Biochemist: The target is the bacterial leucine-responsive regulatory protein: MIRGYRAHLDPGCLGFNFSALVFVTMREGDRQAVEAFENAMLDIPQVIQAQRLFGDPDYLLHVIARDLPAFQRLYDERLSALPGVQRLTSTLVMKSVVQDRPFLPL

The starting antibody Fv, numbered sequentially along each chain, is: VH: QVQLVQSGAEVKKPGASVKVSCKAFGYDSNSLGMHWVRQAPGQGLEWVGWIHLLTTNTKYAQKFQGRVTMTRDTSISTAYMELSRLRSDDTAVYYCARLELEDFHESLGVWGQGTMVTVSS VL: DIQMTQSPSSVSASVGDRVTIACRASQDISKYLNWYQQRPGKAPQLLIYAADNLESGVPSRFSGSGSGTDFTLTINSLQPEDFATYYCQQGLRGPYTFGGGTKLEIK

Folding the sequences together gives this model.
């Protein structure tokens, strides 16, 4: 089943020129901890992609912000306060080599 | 300076649908979501839902789940709210609203002028 | 869902008075509380964000305070243009609910 197609909007066109990957390690892996984290994270609009990973770390978040100071405030206020988080590791996106390459079924 | 301009007033019969548009004018930065809020005559503000402008993910208030659809068309800087199976108690002014320029606590700093939707026999 | 309760529902006051409006959240929302002013026939306007930060262009006679579940909006030395309806709104978690409103009327 095809999930659907969405028009891709470049964050830079909206003034979001800062991009980071945030790796999340959860303190606990039980269902209650997972639900609490995912529900809280879904209310953070600056998280434009989130993937639960098999193995370590537990999540990969793609986070955008206007600039580094805005990312720092987001990190300090919302990301670090997410429930059940043991560790956050942030890595800046240096270069996007391939972006949203089209996937044609057939 | 961002301005939000909404489509004009609508009169509908019960059971019909309405689609309200909200077009953004001016340079817009730091806003990732479009919220929709309604206000029945003489009543308070009621949050209807929200669409993420980049991912198109949506969240709706429970009472509207299954009857509301929020979409957007980036080529014309326009967001839409469609409400189906209208009832008389859906009569309200419908506002679109956006976050402030900064990463603030889901504060709605820019509002459309409102669209009156009247549902009557 | 986080429910927001405002009190009072209406207040009668005179120009120059000090007015305090209360807002209570059904659960801890930290400082994720916003205040709006709505004049008759107009769209709401943001007054205060994050409990106690004045929006640009808002007169200093407006102030907000609170954290957790109990918040207040204070208007010092009321002016004629301040007679309007005021709403609180929580911004922590969707649905981003509003209080019932407080209508401020001239005595």
């Amino acid at each position: 089943m095809i999930r659907g197609y969405r028009a891709h909007l470049d964050p830079g066109c909206l003034g979001f020129n800062f991009s980071a990957l945030v790796f999340v390690t959860m303190r606990e892996g039980d269902r209650q901890a997972v639900e609490a984290f995912e529900n809280a994270m879904l209310d953070i609009p600056q998280v434009i992609q989130a993937q639960r990973l098999f193995g370590d770390p537990d999540y990969l978040l793609h986070v955008i912000a206007r600039d580094l100071p805005a990312f720092q405030r987001l990190y300090d206020e919302r990301l670090s306060a997410l429930p059940g988080v043991q560790r956050l590791t942030s890595t800046l996106v240096m270069k996007s080599v391939v972006q949203d390459r089209p996937f044609l079924p057939l | 300076q961002v301005q939000l301009v909404q489509s004009g007033a609508e009169v509908k019969k019960p059971g019909a649908s309405v689609k309200v548009s909200c077009k953004a004018f001016g340079y817009d930065s730091n806003s990732l979501g479009m919220h929709w809020v309604r206000q029945a005559p003489g009543q308070g503000l009621e949050w209807v839902g929200w669409i993420h402008l980049l991912t198109t993910n949506t969240k709706y208030a429970q009472k509207f789940q299954g009857r509301v659809t929020m979409t957007r068309d980036t080529s014309i800087s326009t967001a839409y709210m469609e409400l189906s199976r209208l009832r008389s108690d859906d009569t309200a002014v419908y506002y679109c609203a956006r976050l402030e320029l900064e990463d603030f606590h889901e504060s709605l700093g820019v509002w459309g002028q409102g669209t009156m939707v009247t549902v009557s026999s | 869902d986080i429910q927001m309760t405002q009190s009072p529902s209406s207040v009668s006051a005179s120009v120059g008075d000090r007015v305090t409006i209360a807002c209570r959240a059904s659960q801890d929302i930290s400082k994720y509380l916003n205040w709006y002013q709505q004049r008759p026939g107009k769209a709401p306007q943001l007054l205060i964000y994050a409990a106690d930060n004045l929006e640009s262009g808002v007169p200093s006679r407006f102030s907000g305070s609170g954290s957790g579940t109990d918040f207040t909006l204070t208007i010092n030395s009321l002016q004629p243009e301040d007679f309007a309806t005021y709403y609180c709104q929580q911004g922590l978690r969707g649905p981003y609910t509003f209080g019932g409103g407080t209508k401020l009327e001239i005595k």

Structural biologist: Every structure and binding outcome here comes from a prediction of the interface, not from measurement.

Biochemist: I'm worried heavy Leu101 to Ile might wreck binding. Should I be?

Structural biologist: No, predicted binding is about the same. Leucine has no steady target contact, and isoleucine only grazes target Arg66. Neighbouring heavy residues gain contacts, while heavy Thr56 loses its hydrogen bond to target Arg6. The parent sequence, our best so far, keeps leucine.

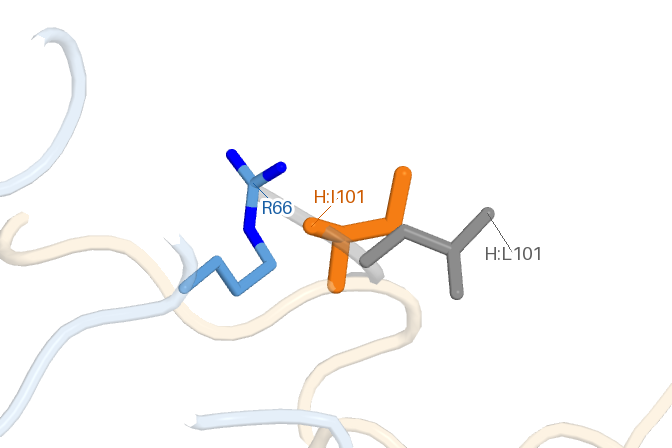
Heavy Leu101 to Ile near target Arg66, with the old side chain gray, the new one orange and the target blue. Each close-up shows one of several predicted models, with close polar atoms joined by dashes; the text goes by what most predictions agree on, which may be fewer bonds.

Biochemist: Is the variant with heavy Phe104 to Tyr and Glu106 to Trp an improvement?

Structural biologist: Yes, a predicted improvement, and both mutations carry forward. Unlike the phenylalanine, Tyr104 rests against target Arg73 and Glu77, with its backbone hydrogen-bonded to Arg78. Where glutamate only skims the target, Trp106 packs against Ile44, Pro45 and Arg78 and bonds to the Asp43 backbone. Replacing an acid near Asp43 with a broad ring may help, but neither mutation can take sole credit.

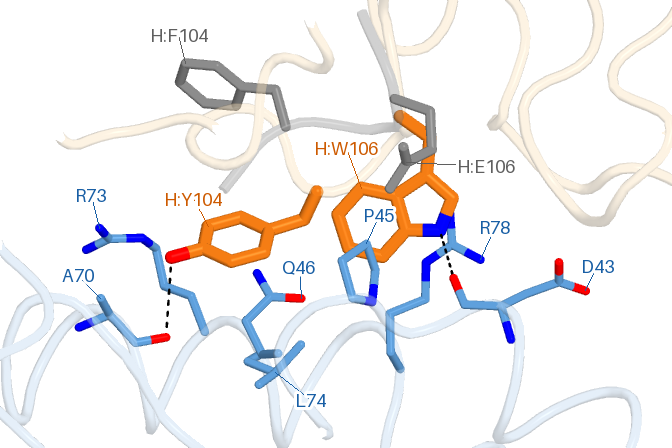
Heavy Phe104 to Tyr and Glu106 to Trp, with target residues including Asp43, Pro45, Arg73 and Arg78.

Biochemist: Is the interaction likely to be reinforced by light Gly94 to Asn?

Structural biologist: No, it is predicted to weaken, so glycine stays. Either residue bonds through its backbone to target Asp43, but light Tyr96 loses its hydrogen bond to that aspartate. An added side chain may disturb the local fit.

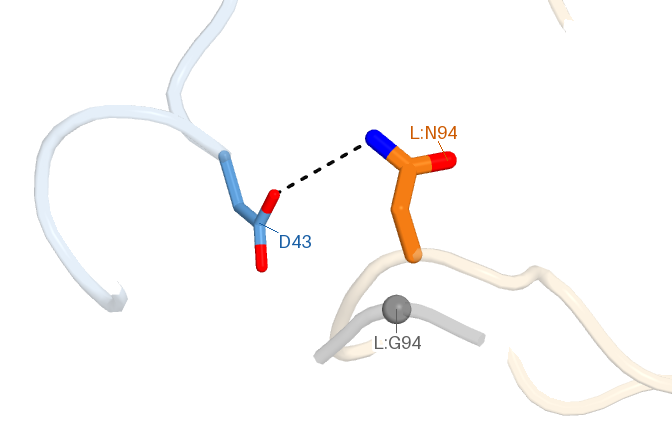
Light Gly94 to Asn beside target Asp43.

Biochemist: What is the expected outcome of light Tyr32 to Phe?

Structural biologist: Predicted binding improves, and Phe32 joins the parent sequence. The ring still lies against target Arg78, while its hydrogen bonds to target Glu77 disappear, as does the salt bridge from light Lys31 to Glu77. Perhaps those polar contacts do not repay the cost of shedding water.

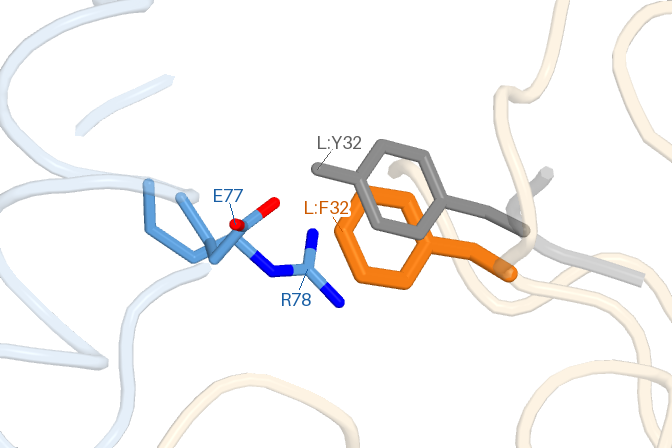
Light Tyr32 to Phe with target Glu77 and Arg78.

Biochemist: Should I worry about heavy Asp103 to Tyr?

Structural biologist: Yes, binding is predicted to worsen. Aspartate forms salt bridges with target Arg66 and Arg73, packs against Ala70 and Arg73, and bonds through its backbone to Gln46. Tyrosine keeps only the Arg73 packing. A small acid seems better suited to this basic patch, and it stays.

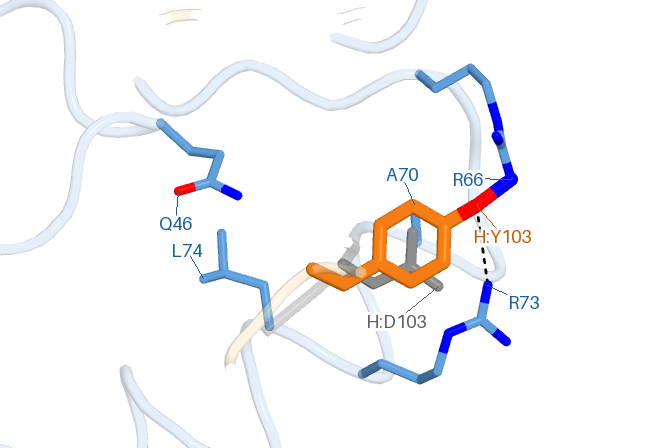
Heavy Asp103 to Tyr among target Gln46, Arg66, Ala70, Arg73 and Leu74.

Biochemist: Does heavy Asn30 to Val improve on the parent sequence?

Structural biologist: No, it is a predicted step backward and is dropped. Asparagine brushes target Leu14, Phe16 and Arg66, whereas valine settles against Leu14. However, heavy Asp103 loses its contacts with target Gln46, Arg66 and Ala70, which may outweigh that hydrophobic gain.

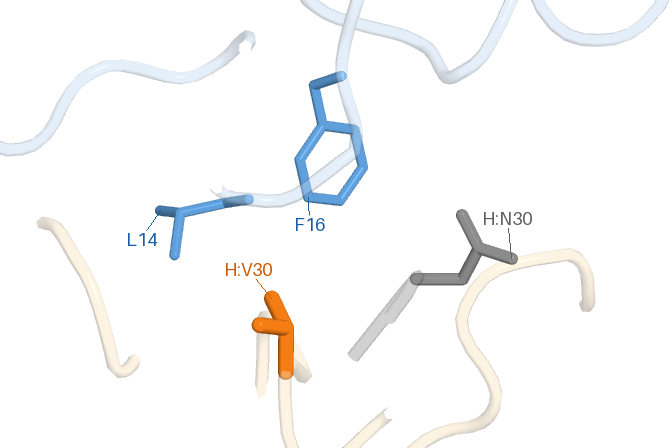
Heavy Asn30 to Val near target Leu14 and Phe16, with the old binder overlaid on the new pose.

Biochemist: Would heavy Asn30 to Tyr reinforce the interaction?

Structural biologist: No, it is expected to undermine it, so asparagine remains. Tyrosine trades those glancing contacts for a backbone-to-backbone hydrogen bond with target Leu14, and light Lys31 regains its salt bridge to target Glu77. These gains do not explain the decline.

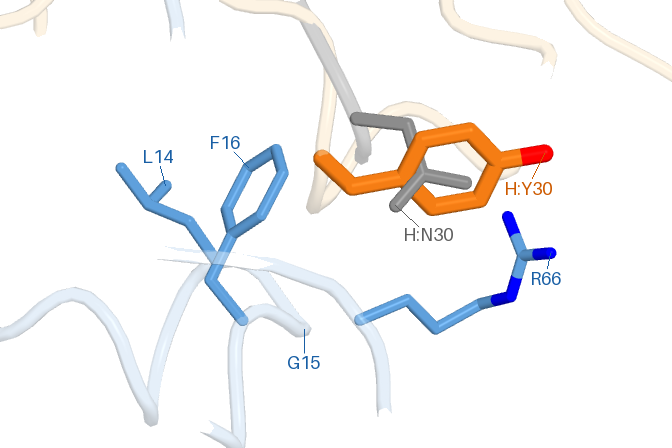
Heavy Asn30 to Tyr with target Leu14, Gly15, Phe16 and Arg66.

Biochemist: How does heavy Asp103 to Asn compare with the parent sequence?

Structural biologist: Modelled binding is impaired, so aspartate stays. Asparagine is similar in size but neutral, and it loses the arginine salt bridges and every other steady contact. Heavy Tyr104 and Trp106 gain hydrogen bonds to the target backbone, apparently without compensating. Together with the tyrosine variant at 103, this suggests that charge matters here.

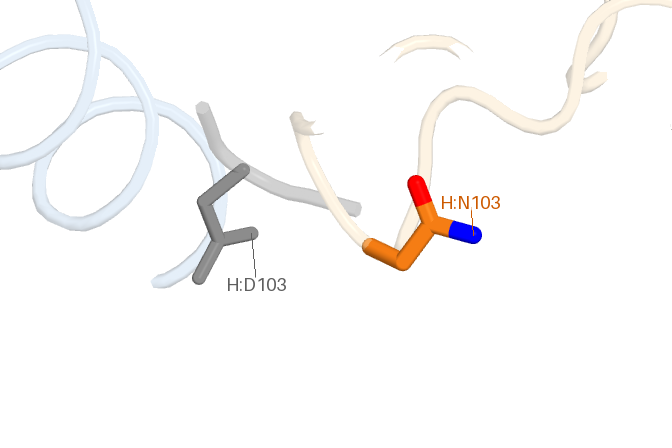
Heavy Asp103 to Asn, with the old binder overlaid on the new pose and no target residue close enough to draw.

Biochemist: I'm concerned heavy Asn57 to Met could hurt binding. Should I be?

Structural biologist: No, it seems to leave predicted binding alone. Methionine packs against target Leu42, which asparagine hardly reaches. The hydrophobic contact brings no clear advantage, and the mutation is not kept.

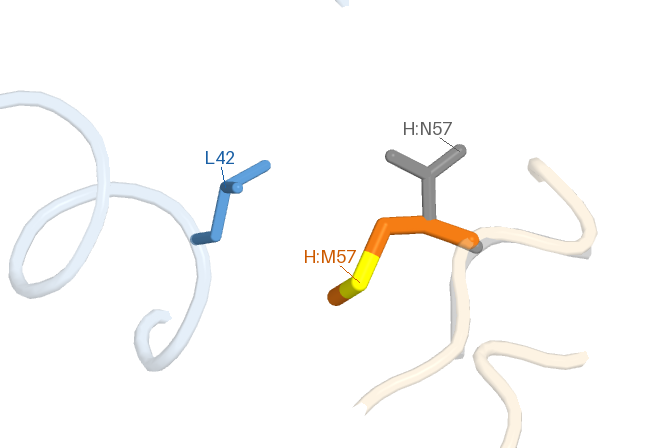
Heavy Asn57 to Met beside target Leu42.

Biochemist: Is the heavy Tyr104 to Thr variant an improvement?

Structural biologist: No, it is predicted to be on par, and tyrosine stays. Threonine preserves the contacts with target Arg73, Glu77 and Arg78, adding packing against Leu74 and Arg78 and a hydrogen bond to Glu77. Meanwhile heavy Asp103 lets go of target Arg66 and Ala70, so gains and losses may cancel.

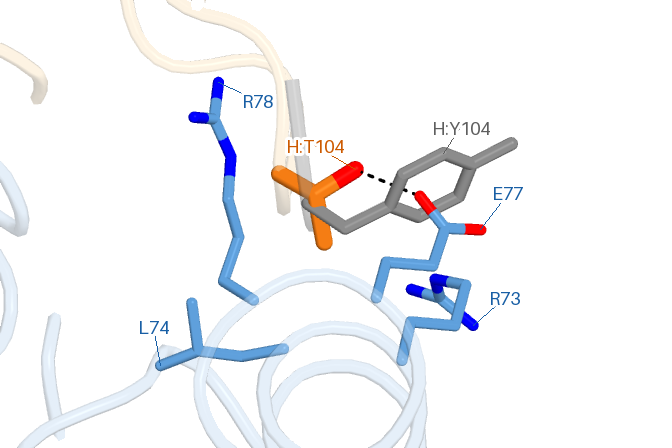
Heavy Tyr104 to Thr with target Arg73, Leu74, Glu77 and Arg78.

Biochemist: Is heavy Glu102 to Ile likely to strengthen the interaction?

Structural biologist: Yes, it is predicted to, and Ile102 enters the parent sequence. Neither residue holds a steady target contact, so the effect may be indirect, perhaps through loop shape. Heavy Tyr104 swaps its backbone bond to target Arg78 for packing, light Tyr96 gains packing against target Asp43, and heavy Asp103 loses target Arg66 and Ala70. These shifts give no clear explanation.

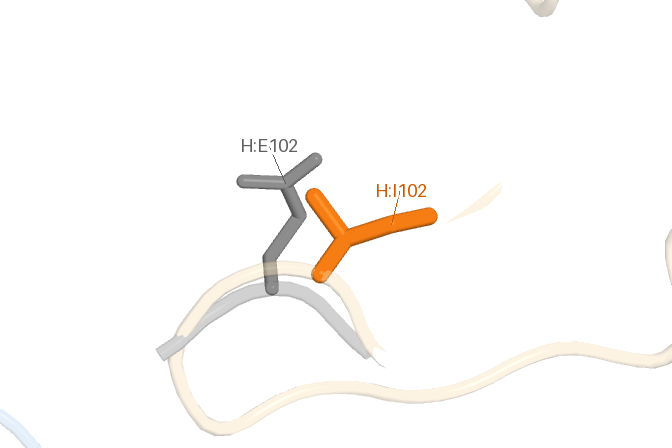
Heavy Glu102 to Ile, with no target residue near enough to show.

Biochemist: What is expected from light Arg93 to Ser together with Gly94 to Leu?

Structural biologist: Predicted binding is greatly impaired, and neither is kept. Arginine grazes target Asn39 and Asp43, serine only Asp43. Leucine retains the backbone bond to Asp43 and packs against it, but light Tyr96 loses its hydrogen bond there, and heavy Lys59 loses its bond to the target Asn39 backbone. The echo of light Asn94 suggests crowding, though removing a positive charge near the aspartate could also contribute.

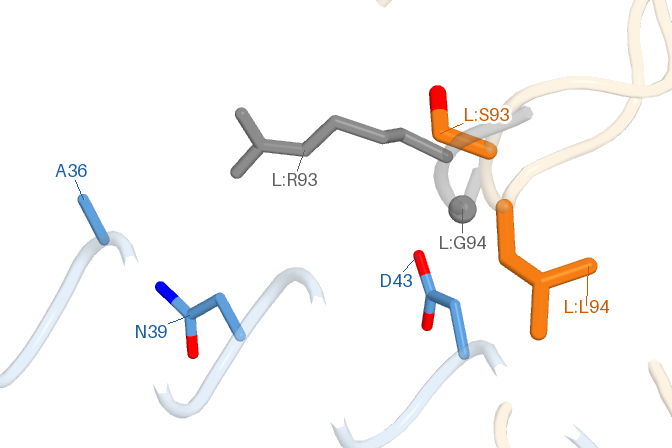
Light Arg93 to Ser and Gly94 to Leu with target Ala36, Asn39 and Asp43.

Biochemist: Should I worry about combining heavy Leu101 to Ile and Tyr104 to Phe?

Structural biologist: No, computed binding is about level, and the parent sequence stands. Either residue at 101 now sits against target Phe16, Pro45 and Gln46, and either ring at 104 covers target Arg73, Leu74, Glu77 and Arg78. The tyrosine hydroxyl looks dispensable in this setting.

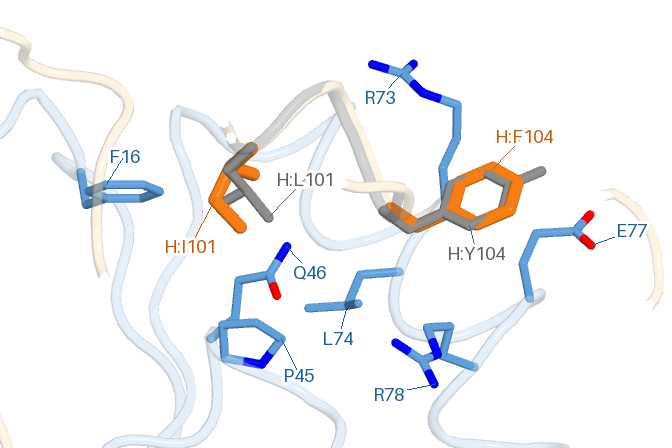
Heavy Leu101 to Ile and Tyr104 to Phe, with target residues including Phe16, Pro45, Arg73 and Glu77.

Biochemist: Is the variant with heavy Ser31 to Asp and Tyr104 to His better than the parent sequence?

Structural biologist: No, the prediction is worse, so both are dropped. Serine skims target Leu14, and aspartate brings a charge near both Leu9 and Leu14. Histidine keeps tyrosine's packing except against target Arg78. Either the acid beside leucines or the smaller, more polar ring could be responsible.

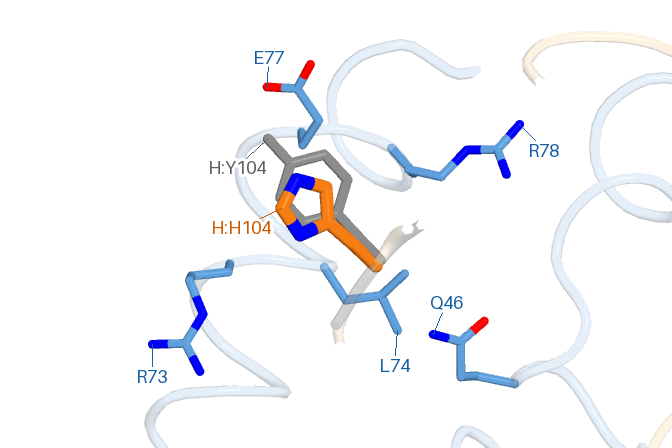
Heavy Tyr104 to His with target Gln46, Arg73, Leu74, Glu77 and Arg78.

Biochemist: Would heavy Leu53 to Asn plus light Tyr96 to Arg reinforce the interaction?

Structural biologist: No, it is predicted to weaken sharply, and neither carries forward. Heavy 53 has only a glancing contact with target Leu9 either way. Light Tyr96 packs against and hydrogen-bonds to target Asp43, whereas arginine bonds only to its backbone, forming no salt bridge despite the opposite charges. That lost fit is a plausible cause, but the mutations are not separated.

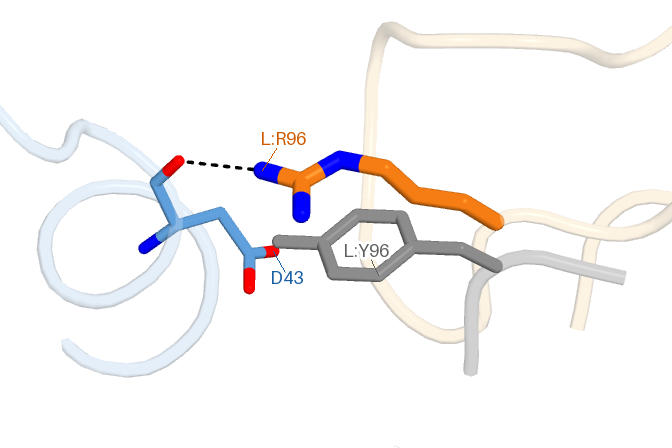
Light Tyr96 to Arg beside target Asp43.

Biochemist: Give me the expected outcome of heavy His52 to Met.

Structural biologist: Predicted binding is far poorer, so histidine stays. Its ring lies against target Pro45 and hydrogen-bonds to that residue's backbone. Methionine loses both contacts and touches target Ile48 instead. A flexible nonpolar chain apparently cannot replace a ring that both packs and donates a hydrogen bond.

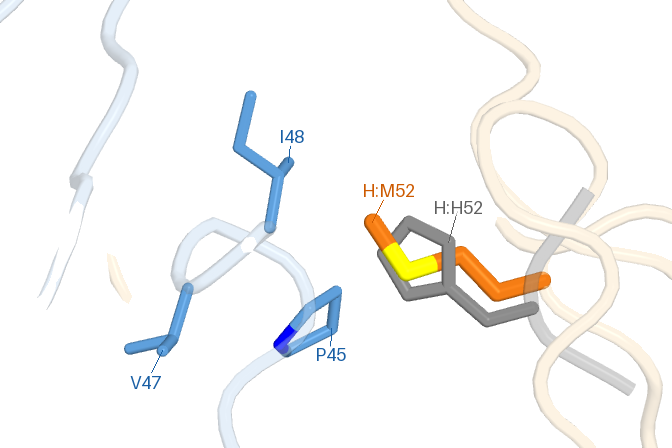
Heavy His52 to Met with target Pro45, Val47 and Ile48.

Biochemist: Which sequence ranks best overall?

Structural biologist: The one carrying heavy Glu102 to Ile, Phe104 to Tyr and Glu106 to Trp, plus light Tyr32 to Phe. It is predicted to bind far better than the start, with a confidently modelled interface: VH: QVQLVQSGAEVKKPGASVKVSCKAFGYDSNSLGMHWVRQAPGQGLEWVGWIHLLTTNTKYAQKFQGRVTMTRDTSISTAYMELSRLRSDDTAVYYCARLELIDYHWSLGVWGQGTMVTVSS VL: DIQMTQSPSSVSASVGDRVTIACRASQDISKFLNWYQQRPGKAPQLLIYAADNLESGVPSRFSGSGSGTDFTLTINSLQPEDFATYYCQQGLRGPYTFGGGTKLEIK

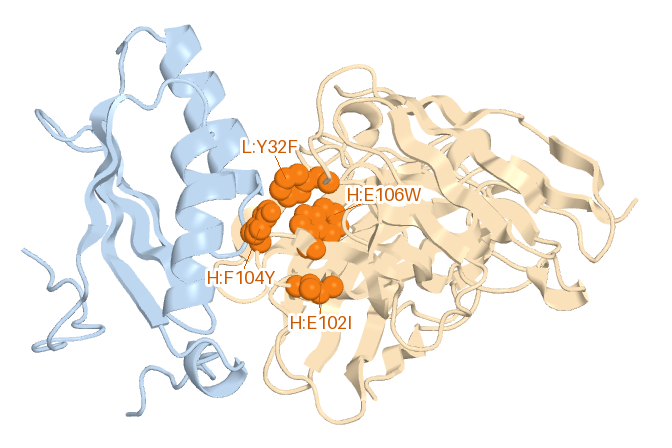
The whole final complex, with the target pale blue, the binder pale orange and side chains that differ from the start as orange spheres.

Biochemist: What does this target want from a binder?

Structural biologist: The predictions favor nonpolar cover around target Phe16 and Pro45, supplied by heavy Leu32, Trp50, Leu99 and Leu101, with heavy His52 bonding to the Pro45 backbone. Heavy Leu54 covers target Leu9 and Leu14. Target Asp43 is held by a salt bridge from heavy Lys59 and hydrogen bonds from light Tyr96 and the light Gly94 backbone.

Along the target helix from Arg73 to Arg78, they favor an acid at heavy 103, phenylalanine over tyrosine at light 32, and good packing at heavy 104, where tyrosine, phenylalanine and threonine fare similarly. Isoleucine beats glutamate at heavy 102 without steady contact. Heavy Trp106 belongs to a favorable pair of mutations but has no steady contact in the final model.

They disfavor removing the heavy Asp103 charge, putting methionine at heavy 52, placing valine or tyrosine at heavy 30, and enlarging light Gly94. Arginine at light 96 is also suspect, though it appears only alongside another mutation.